# Side-chain choices in a minibinder for a STAS/SEC14 domain protein

The target, a bacterial STAS/SEC14 domain-containing protein: MKEYKLEIKQIGDYLYAYYEAEKDSVALSNELWGKISSTMSSCNLSKLLVVENIKINPGSVLDVYNIVNAVIKLDFRGKAIAFVDLIEDHYSSNKFGETLAVNLGVNGKIFKTIEEAEEWLKTQL

The starting design, a 64-residue minibinder: STPEQLLRVRDLRQSVGLVDATLEYLRAKIDSGVGTKQTHKDFAQFLRERAELVAQLAEAEAAV

A model of the two together, with the target as the first chain:
Amino acid sequence: MKEYKLEIKQIGDYLYAYYEAEKDSVALSNELWGKISSTMSSCNLSKLLVVENIKINPGSVLDVYNIVNAVIKLDFRGKAIAFVDLIEDHYSSNKFGETLAVNLGVNGKIFKTIEEAEEWLKTQL
Amino acid sequence: STPEQLLRVRDLRQSVGLVDATLEYLRAKIDSGVGTKQTHKDFAQFLRERAELVAQLAEAEAAV
């Protein structure tokens, strides 16, 4: 049984997506980001703020690689993506994921607070 | 070339790029002296994955 909450709404010129779950996985990430991608396309938006609240992040370089590999196939190129993880201990793993996304041409950046993420999105076209 | 053939080439190129970025990350840890035995095992595993993906990409490119 997959237990997660996902809230998606448009805020001005960007899409806001909040999700929470107990444990992350490739399958969960695929499902969450797939719904986010579909909504971005339906709304014809180019800016996205993702706020993640997952208690147990992936535990390995391989898991992070697999998650990013699955998510980049959803075609976020040309979009500005700000990412906030509410669990501070996840920052190092999120930084690795950011590095992978940037190397593949995704305009993505992680932030420690929603306020910083929103300010960055204002600077994006 | 069909849309499916072009998409496969694009996806494989992206996968090779992702493996290369992961190898660079792992190499940096090894070179800086903070790598663990797991870091070295992961590096070897991603080298093998890269070889497989490069072979798949060559086949996919030949089909286009």
């Amino acid at each position: 049984m997959k237990e997660y909450k996902l809230e998606i709404k448009q805020i001005g010129d960007y899409l806001y997506a909040y999700y929470e779950a107990e444990k992350d996985s490739v399958a969960l990430s695929n499902e969450l980001w797939g719904k986010i991608s579909s909504t971005m396309s339906s709304c014809n938006l180019s800016k996205l703020l993702v706020v993640e609240n997952i208690k147990i992040n992936p535990g390995s370089v391989l898991d992070v690689y697999n998650i990013v590999n699955a998510v980049i196939k959803l075609d976020f190129r040309g979009k500005a993506i700000a990412f906030v993880d509410l669990i501070e201990d996840h920052y190092s793993s999120n930084k690795f994921g950011e590095t992978l996304a940037v190397n593949l041409g995704v305009n993505g950046k992680i932030f420690k607070t929603i306020e910083e993420a929103e300010e960055w999105l204002k600077t994006q076209l | 070339s069909t849309p499916e053939q072009l998409l496969r080439v694009r996806d494989l190129r992206q996968s090779v790029g992702l493996v290369d970025a992961t190898l660079e990350y792992l190499r940096a840890k090894i070179d800086s002296g903070v790598g663990t035995k797991q870091t070295h095992k992961d590096f070897a595993q991603f080298l093998r994955e890269r070889a497989e993906l490069v072979a798949q990409l060559a086949e996919a490119e030949a089909a286009v």

The site is a helical surface of the target. It combines hydrophobic side chains (Val61, Leu62, Val68, Ile72, Leu100, Leu104) with the rings of Tyr65 and Phe96 and the polar Asn69, Lys73 and Asn103. The binder faces it with two helices.

All structures and effects on binding described here come from computational prediction, not from experiment. Each round makes one or two swaps in the working design, the best-ranked binder so far, and is judged against it.

## Round 1: L18Q + F46R

Leu18, on the binder's first helix, lies against target Tyr65, Asn69, Leu100 and Leu104. Phe46, on the second, meets target Leu62 and Tyr65. The variant ranks far worse and is set aside. No reliable complex is predicted, probably because polar and charged groups are poor partners for these largely hydrophobic patches, though the two effects cannot be separated.

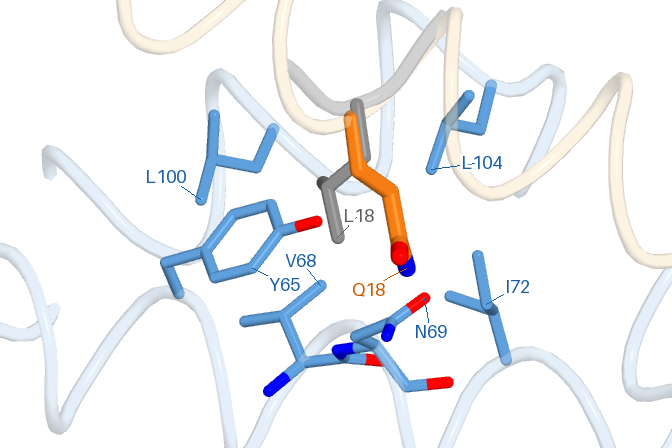
L18Q overlaid on the earlier design's pose, with the old side chain gray, the new one orange, and target residues including Tyr65, Asn69 and Leu100 blue. Each close-up shows one of several predicted models, with close polar atoms joined by dashes; the text goes by what most predictions agree on, which may be fewer bonds.

## Round 2: A21E + Y25H

On the first helix, Ala21 touches target Asn103 and Tyr25 rests on target Phe96. Predicted binding is sharply reduced, and neither swap is kept. The binder has no dependable placement. Glutamate may bring a charge where water is partly excluded, while histidine offers Phe96 a smaller, more polar ring.

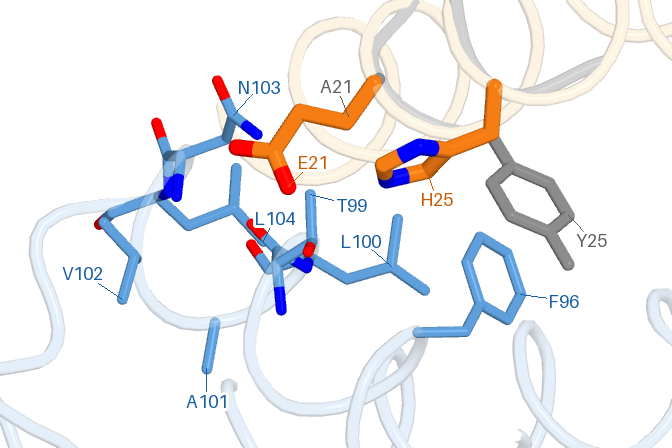
A21E + Y25H overlaid on the earlier pose, near target Phe96, Leu100 and Asn103.

## Round 3: Y25K

Here only Tyr25, the partner of target Phe96, changes. This swap is expected to reduce affinity greatly and is dropped. No trustworthy pose emerges, which suggests that a flexible, charged lysine cannot replace the broad aromatic surface lying against Phe96.

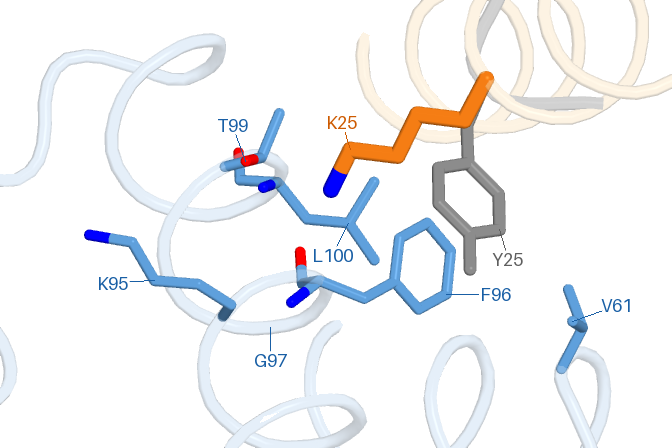
Y25K overlaid on the earlier pose, near target Val61, Phe96 and Leu100.

## Round 4: G17A + V19A

In the first helix, Gly17 has no consistent partner and Val19 leans on target Tyr65. The pair ranks better and becomes the working design.

Ala17 grazes target Leu104, and Ala19 still meets Tyr65. Elsewhere, binder Asp11 gains contact with target Lys73, and the backbone of binder Ser15 hydrogen-bonds to Tyr65. Alanine favors a helix more than glycine or valine does, so either swap may steady this stretch.

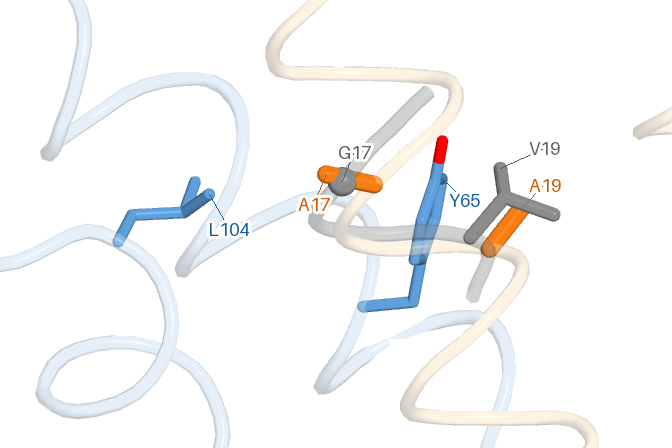
G17A + V19A beside target Tyr65 and Leu104.

## Round 5: S15V + L53W

Ser15 hydrogen-bonds to target Asn69 as well as Tyr65, while Leu53, on the second helix, only brushes Tyr65. Predicted binding falls steeply, so the working design stays. The complex cannot be modelled with confidence. Valine's lack of a hydroxyl could be responsible, as could tryptophan crowding Tyr65.

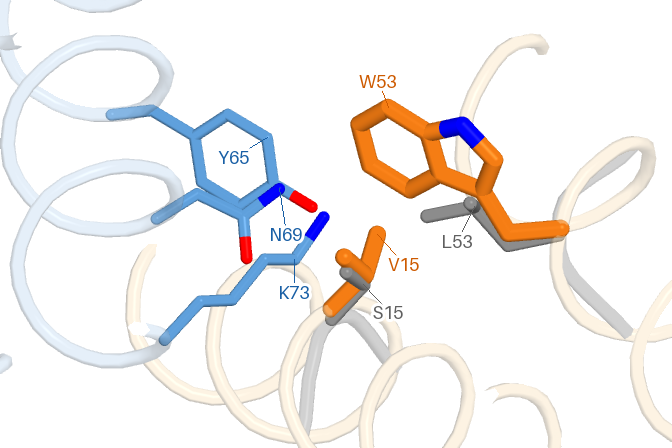
S15V + L53W overlaid on the earlier pose, with target Tyr65, Asn69 and Lys73.

## Round 6: A21V + E24R

Ala21 sits against target Asn103, and Glu24, a turn further along, makes no lasting contact. Together these swaps are expected to enhance affinity, and both are carried forward.

Val21 reaches target Leu100 as well as Asn103, and Arg24 just skims Asn103, although binder Ala19 loosens from target Tyr65. Valine plausibly fills hydrophobic space that alanine leaves open, but the charge reversal at 24 may also contribute.

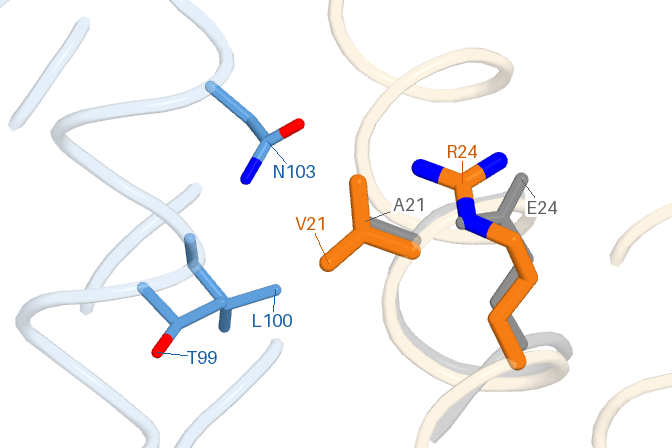
A21V + E24R with target Thr99, Leu100 and Asn103.

## Round 7: D42N + F46W

On the second helix, Asp42 lightly touches target Val61, and Phe46 now covers target Val61, Leu62 and Tyr65. The result ranks far worse and is discarded. With no reliable pose, the cause is uncertain: tryptophan may be too large for this patch, or the lost charge at 42 may matter.

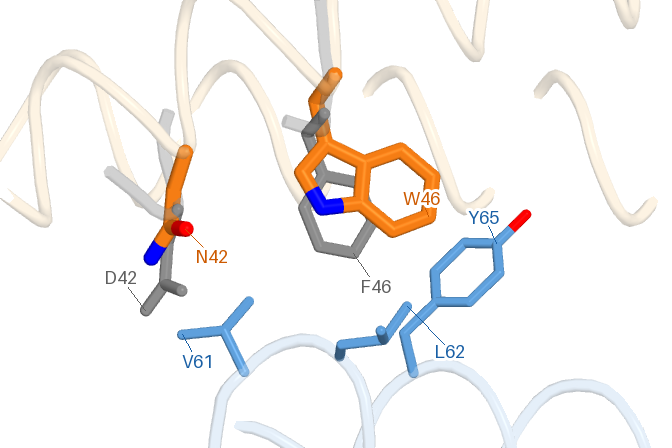
D42N + F46W with target Val61, Leu62 and Tyr65.

## Round 8: L18Y

In the working design, Leu18 nestles among target Tyr65, Val68, Asn69, Leu100 and Leu104. With tyrosine, predicted binding is greatly reduced, so leucine stays. The variant finds no convincing placement, suggesting that a long, rigid ring with a polar tip fits this hollow poorly.

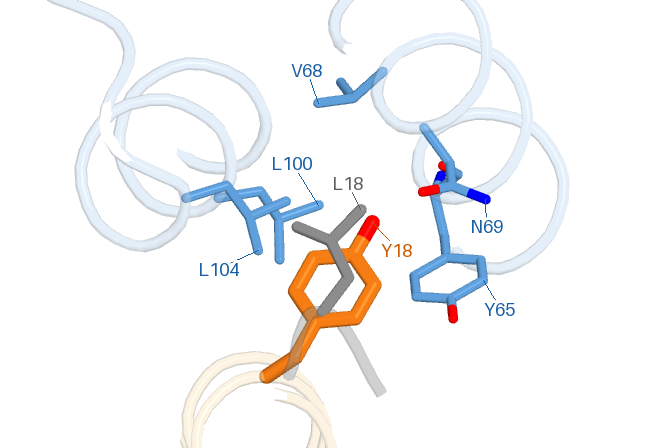
L18Y among target Tyr65, Val68, Asn69, Leu100 and Leu104.

## Round 9: L18Y + F46L

The same swap at Leu18 is paired with a smaller replacement for Phe46, the partner of target Val61, Leu62 and Tyr65. This combination ranks far worse and is not kept.

A pose is predicted this time. Tyr18 retains leucine's neighbors and hydrogen-bonds to the target backbone at Tyr65 and Asn69, while Leu46 holds only Tyr65. Binder Thr22, Tyr25 and Gln38 gain contacts with target Tyr65, Val61 and Ser60, respectively, but binder Ser15 loses its hydrogen bonds and Asp11 leaves target Lys73. The binder seems to shift to accommodate the ring, giving up more than it gains.

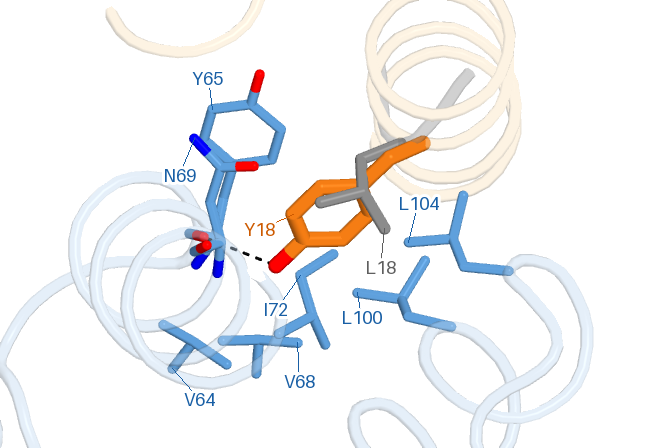
L18Y with target residues including Tyr65, Asn69 and Ile72.

## Round 10: S15D + L18F

Ser15 bonds to target Tyr65 and Asn69, both of which also border Leu18. A large loss of affinity is expected, and the swaps are dropped. No credible complex forms in the prediction. Phenylalanine may be too bulky even without tyrosine's hydroxyl, and aspartate's charged side chain cannot donate a hydrogen bond as serine's can.

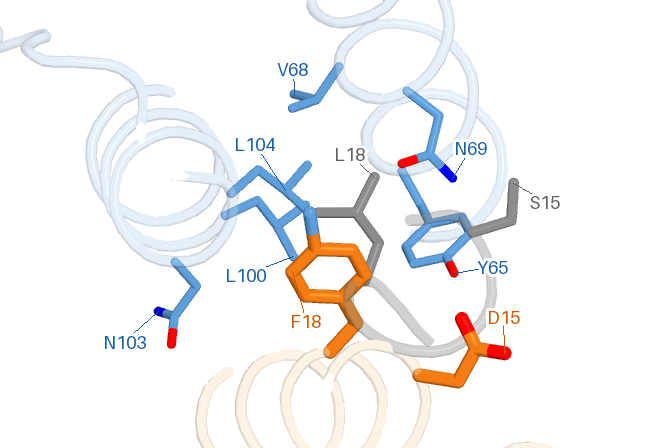
S15D + L18F near target Tyr65, Asn69 and Leu104.

## Round 11: A19V + T22V

Ala19 has only a glancing contact with target Tyr65, and Thr22, also on the first helix, lies against target Phe96. Predicted binding is essentially unchanged, so the working design stands.

Both valines meet Tyr65, and Val22 reaches target Leu100 while leaving Phe96. Binder Gln14 loses target Leu104, and Ser15 loses its backbone hydrogen bond. The gains and losses appear to cancel.

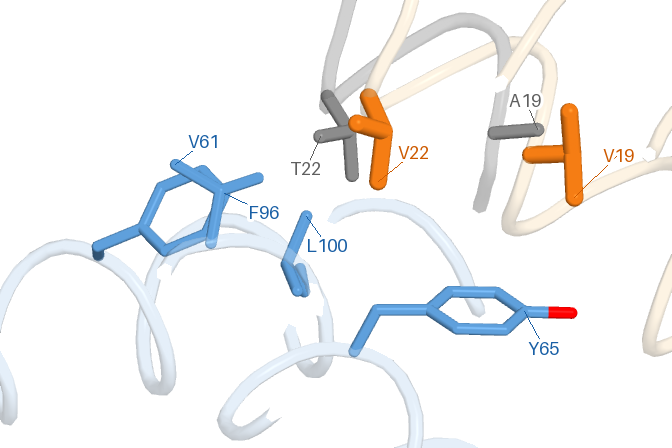
A19V + T22V with target Tyr65, Phe96 and Leu100.

## Round 12: L26I + Q45R

Leu26, on the first helix, rests on target Val61, and Gln45, on the second, grazes target Leu62. The variant ranks far worse and is set aside.

Ile26 keeps Val61, Arg45 settles against Leu62, and binder Ala19 and Tyr25 gain packing with target Tyr65 and Val61, respectively. These contacts do not explain the drop.

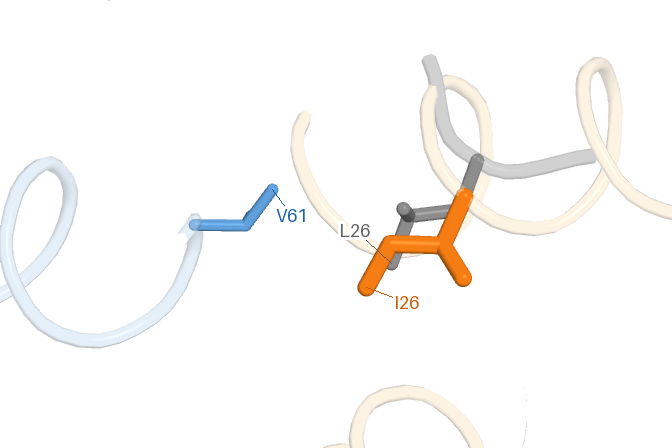
L26I beside target Val61.

## Round 13: D11Q + D42M

Asp11 lies against target Lys73, and Asp42 is at the fringe of target Val61. Predicted binding is reduced, so both aspartates remain.

Gln11 still meets Lys73, while Met42 only brushes Val61 and Leu62. Removing a negative charge beside the lysine may cost an attraction that methionine's light contacts do not repay.

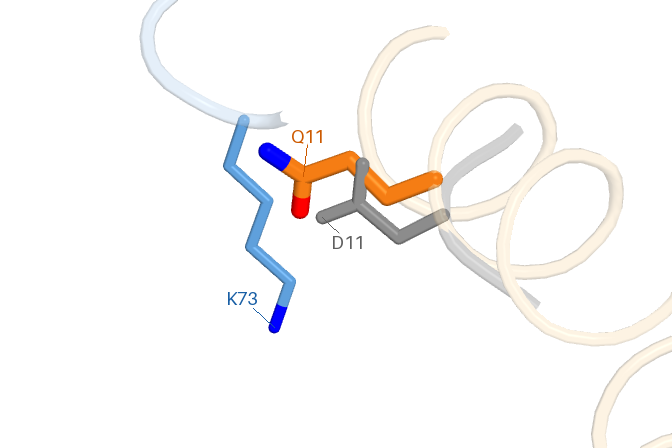
D11Q beside target Lys73.

## Round 14: L18F + L53Q

Leu18 occupies the hollow between target Tyr65 and Leu100, and Leu53 just reaches Tyr65. Affinity is expected to fall greatly, and the pair is dropped. The binder's placement is uncertain. Another poor result with a ring at 18 points toward a shape mismatch, although the polar Gln53 could also disturb the binder's own packing.

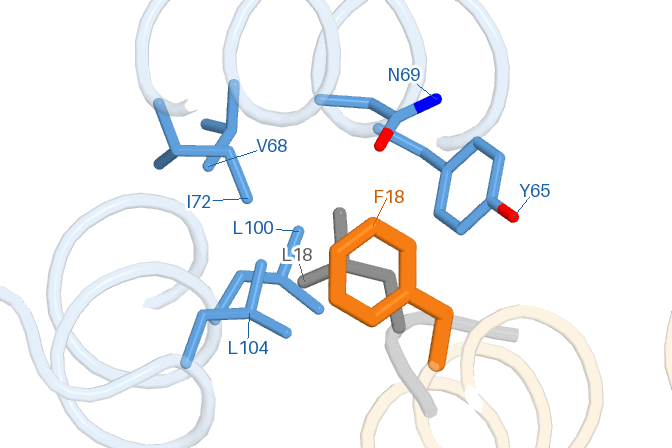
L18F among target Tyr65, Val68, Ile72 and Leu100.

## Round 15: L18F + V21L

Leu18 and Val21 share target Leu100, and Val21 also contacts target Asn103. Enlarging both ranks far worse, leaving the working design as it is. No dependable pose is found. Two larger side chains on neighboring turns may hold the helix away from the target.

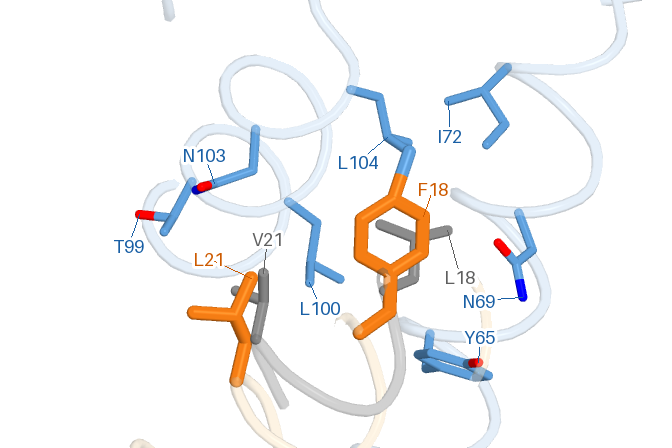
L18F + V21L near target Tyr65, Leu100 and Asn103.

## Round 16: T22I + R24F

Thr22 touches target Phe96, and Arg24 skims target Asn103. Predicted binding is much reduced, and neither swap is retained. There is no reliable complex to inspect. Since valine is tolerated at 22 in round 11, losing the hydroxyl seems a less likely cause than isoleucine's extra bulk or the phenylalanine at the rim.

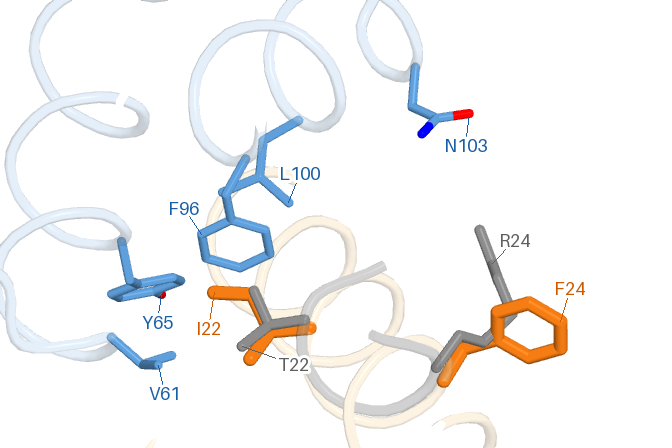
T22I + R24F near target Phe96, Leu100 and Asn103.

## Round 17: Q14I + S15I

On the first helix, Gln14 lies against target Leu104, and Ser15 hydrogen-bonds to target Tyr65 and Asn69. The double swap ranks far worse and is discarded. The prediction yields no convincing pose. All three variants that replace Ser15 fare badly, which casts suspicion on the loss of its small, polar side chain.

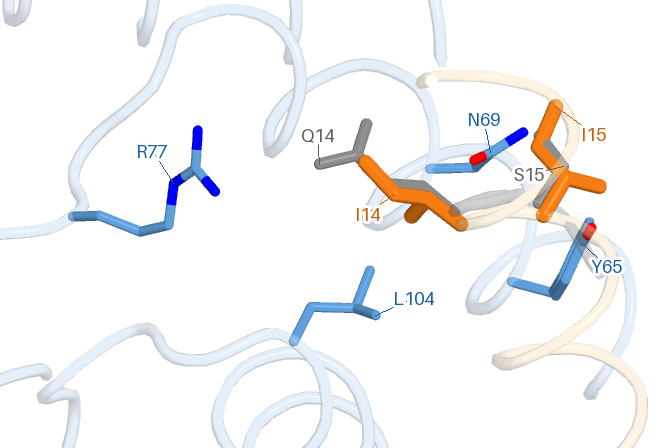
Q14I + S15I overlaid on the earlier pose, with target Tyr65, Asn69, Arg77 and Leu104.

## Round 18: Q14I

Gln14, the neighbor of target Leu104, now changes alone. Predicted binding is greatly improved, and this variant becomes the working design.

Ile14 rests on target Lys73, probably using the hydrocarbon part of the lysine. Binder Ala17 and Asp42 also settle onto target Leu104 and Val61, respectively, suggesting a closer overall fit. The comparison identifies S15I as the damaging swap in round 17, where it masks a favorable one.

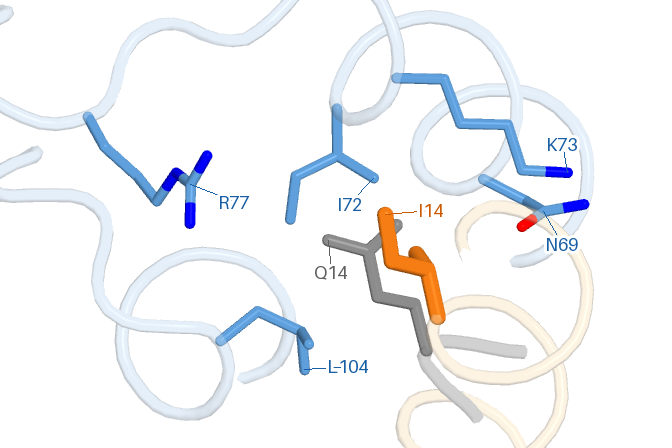
Q14I with target Asn69, Ile72, Lys73, Arg77 and Leu104.

## The resulting design

The best design overall carries Q14I + G17A + V19A + A21V + E24R. It ranks far better than the start, and its interface is predicted with confidence.

Its sequence: STPEQLLRVRDLRISVALADVTLRYLRAKIDSGVGTKQTHKDFAQFLRERAELVAQLAEAEAAV

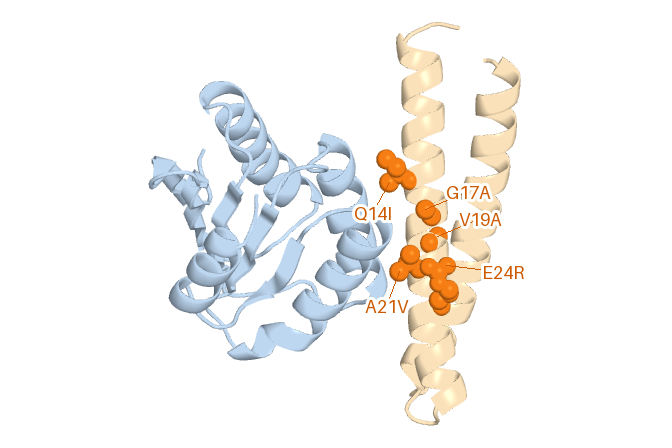
The final complex, with the target pale blue, the binder pale orange and side chains that differ from the start as orange spheres.

## What this target wants from a binder

The predictions favor a closely fitted hydrophobic center. Binder Leu18 sits among target Tyr65, Val68, Asn69, Leu100 and Leu104, with binder Val21 alongside on Leu100 and Asn103. Binder Thr22 and the aromatic Tyr25 meet target Phe96, while binder Leu26 and Phe46 cover the patch around target Val61.

Toward target Lys73, they favor a hydrophobic isoleucine at binder position 14 beside a small, polar serine at 15. In the final model, Ser15 hydrogen-bonds to target Tyr65, Asn69 and Lys73, and binder Arg10 bonds to the Lys73 backbone. Alanines at 17 and 19 rank well as a pair, as do the aspartates at 11 and 42.

The clearest things to avoid are tyrosine at 18, lysine at 25 and isoleucine at 15. Every other replacement tried at 15, 18, 25, 26 or 46 also ranks far worse, though always alongside a second swap. Added bulk or extra contacts alone do not ensure better predicted binding: the favored designs add modest hydrophobic surface while preserving the central fit and the serine's hydrogen bonds.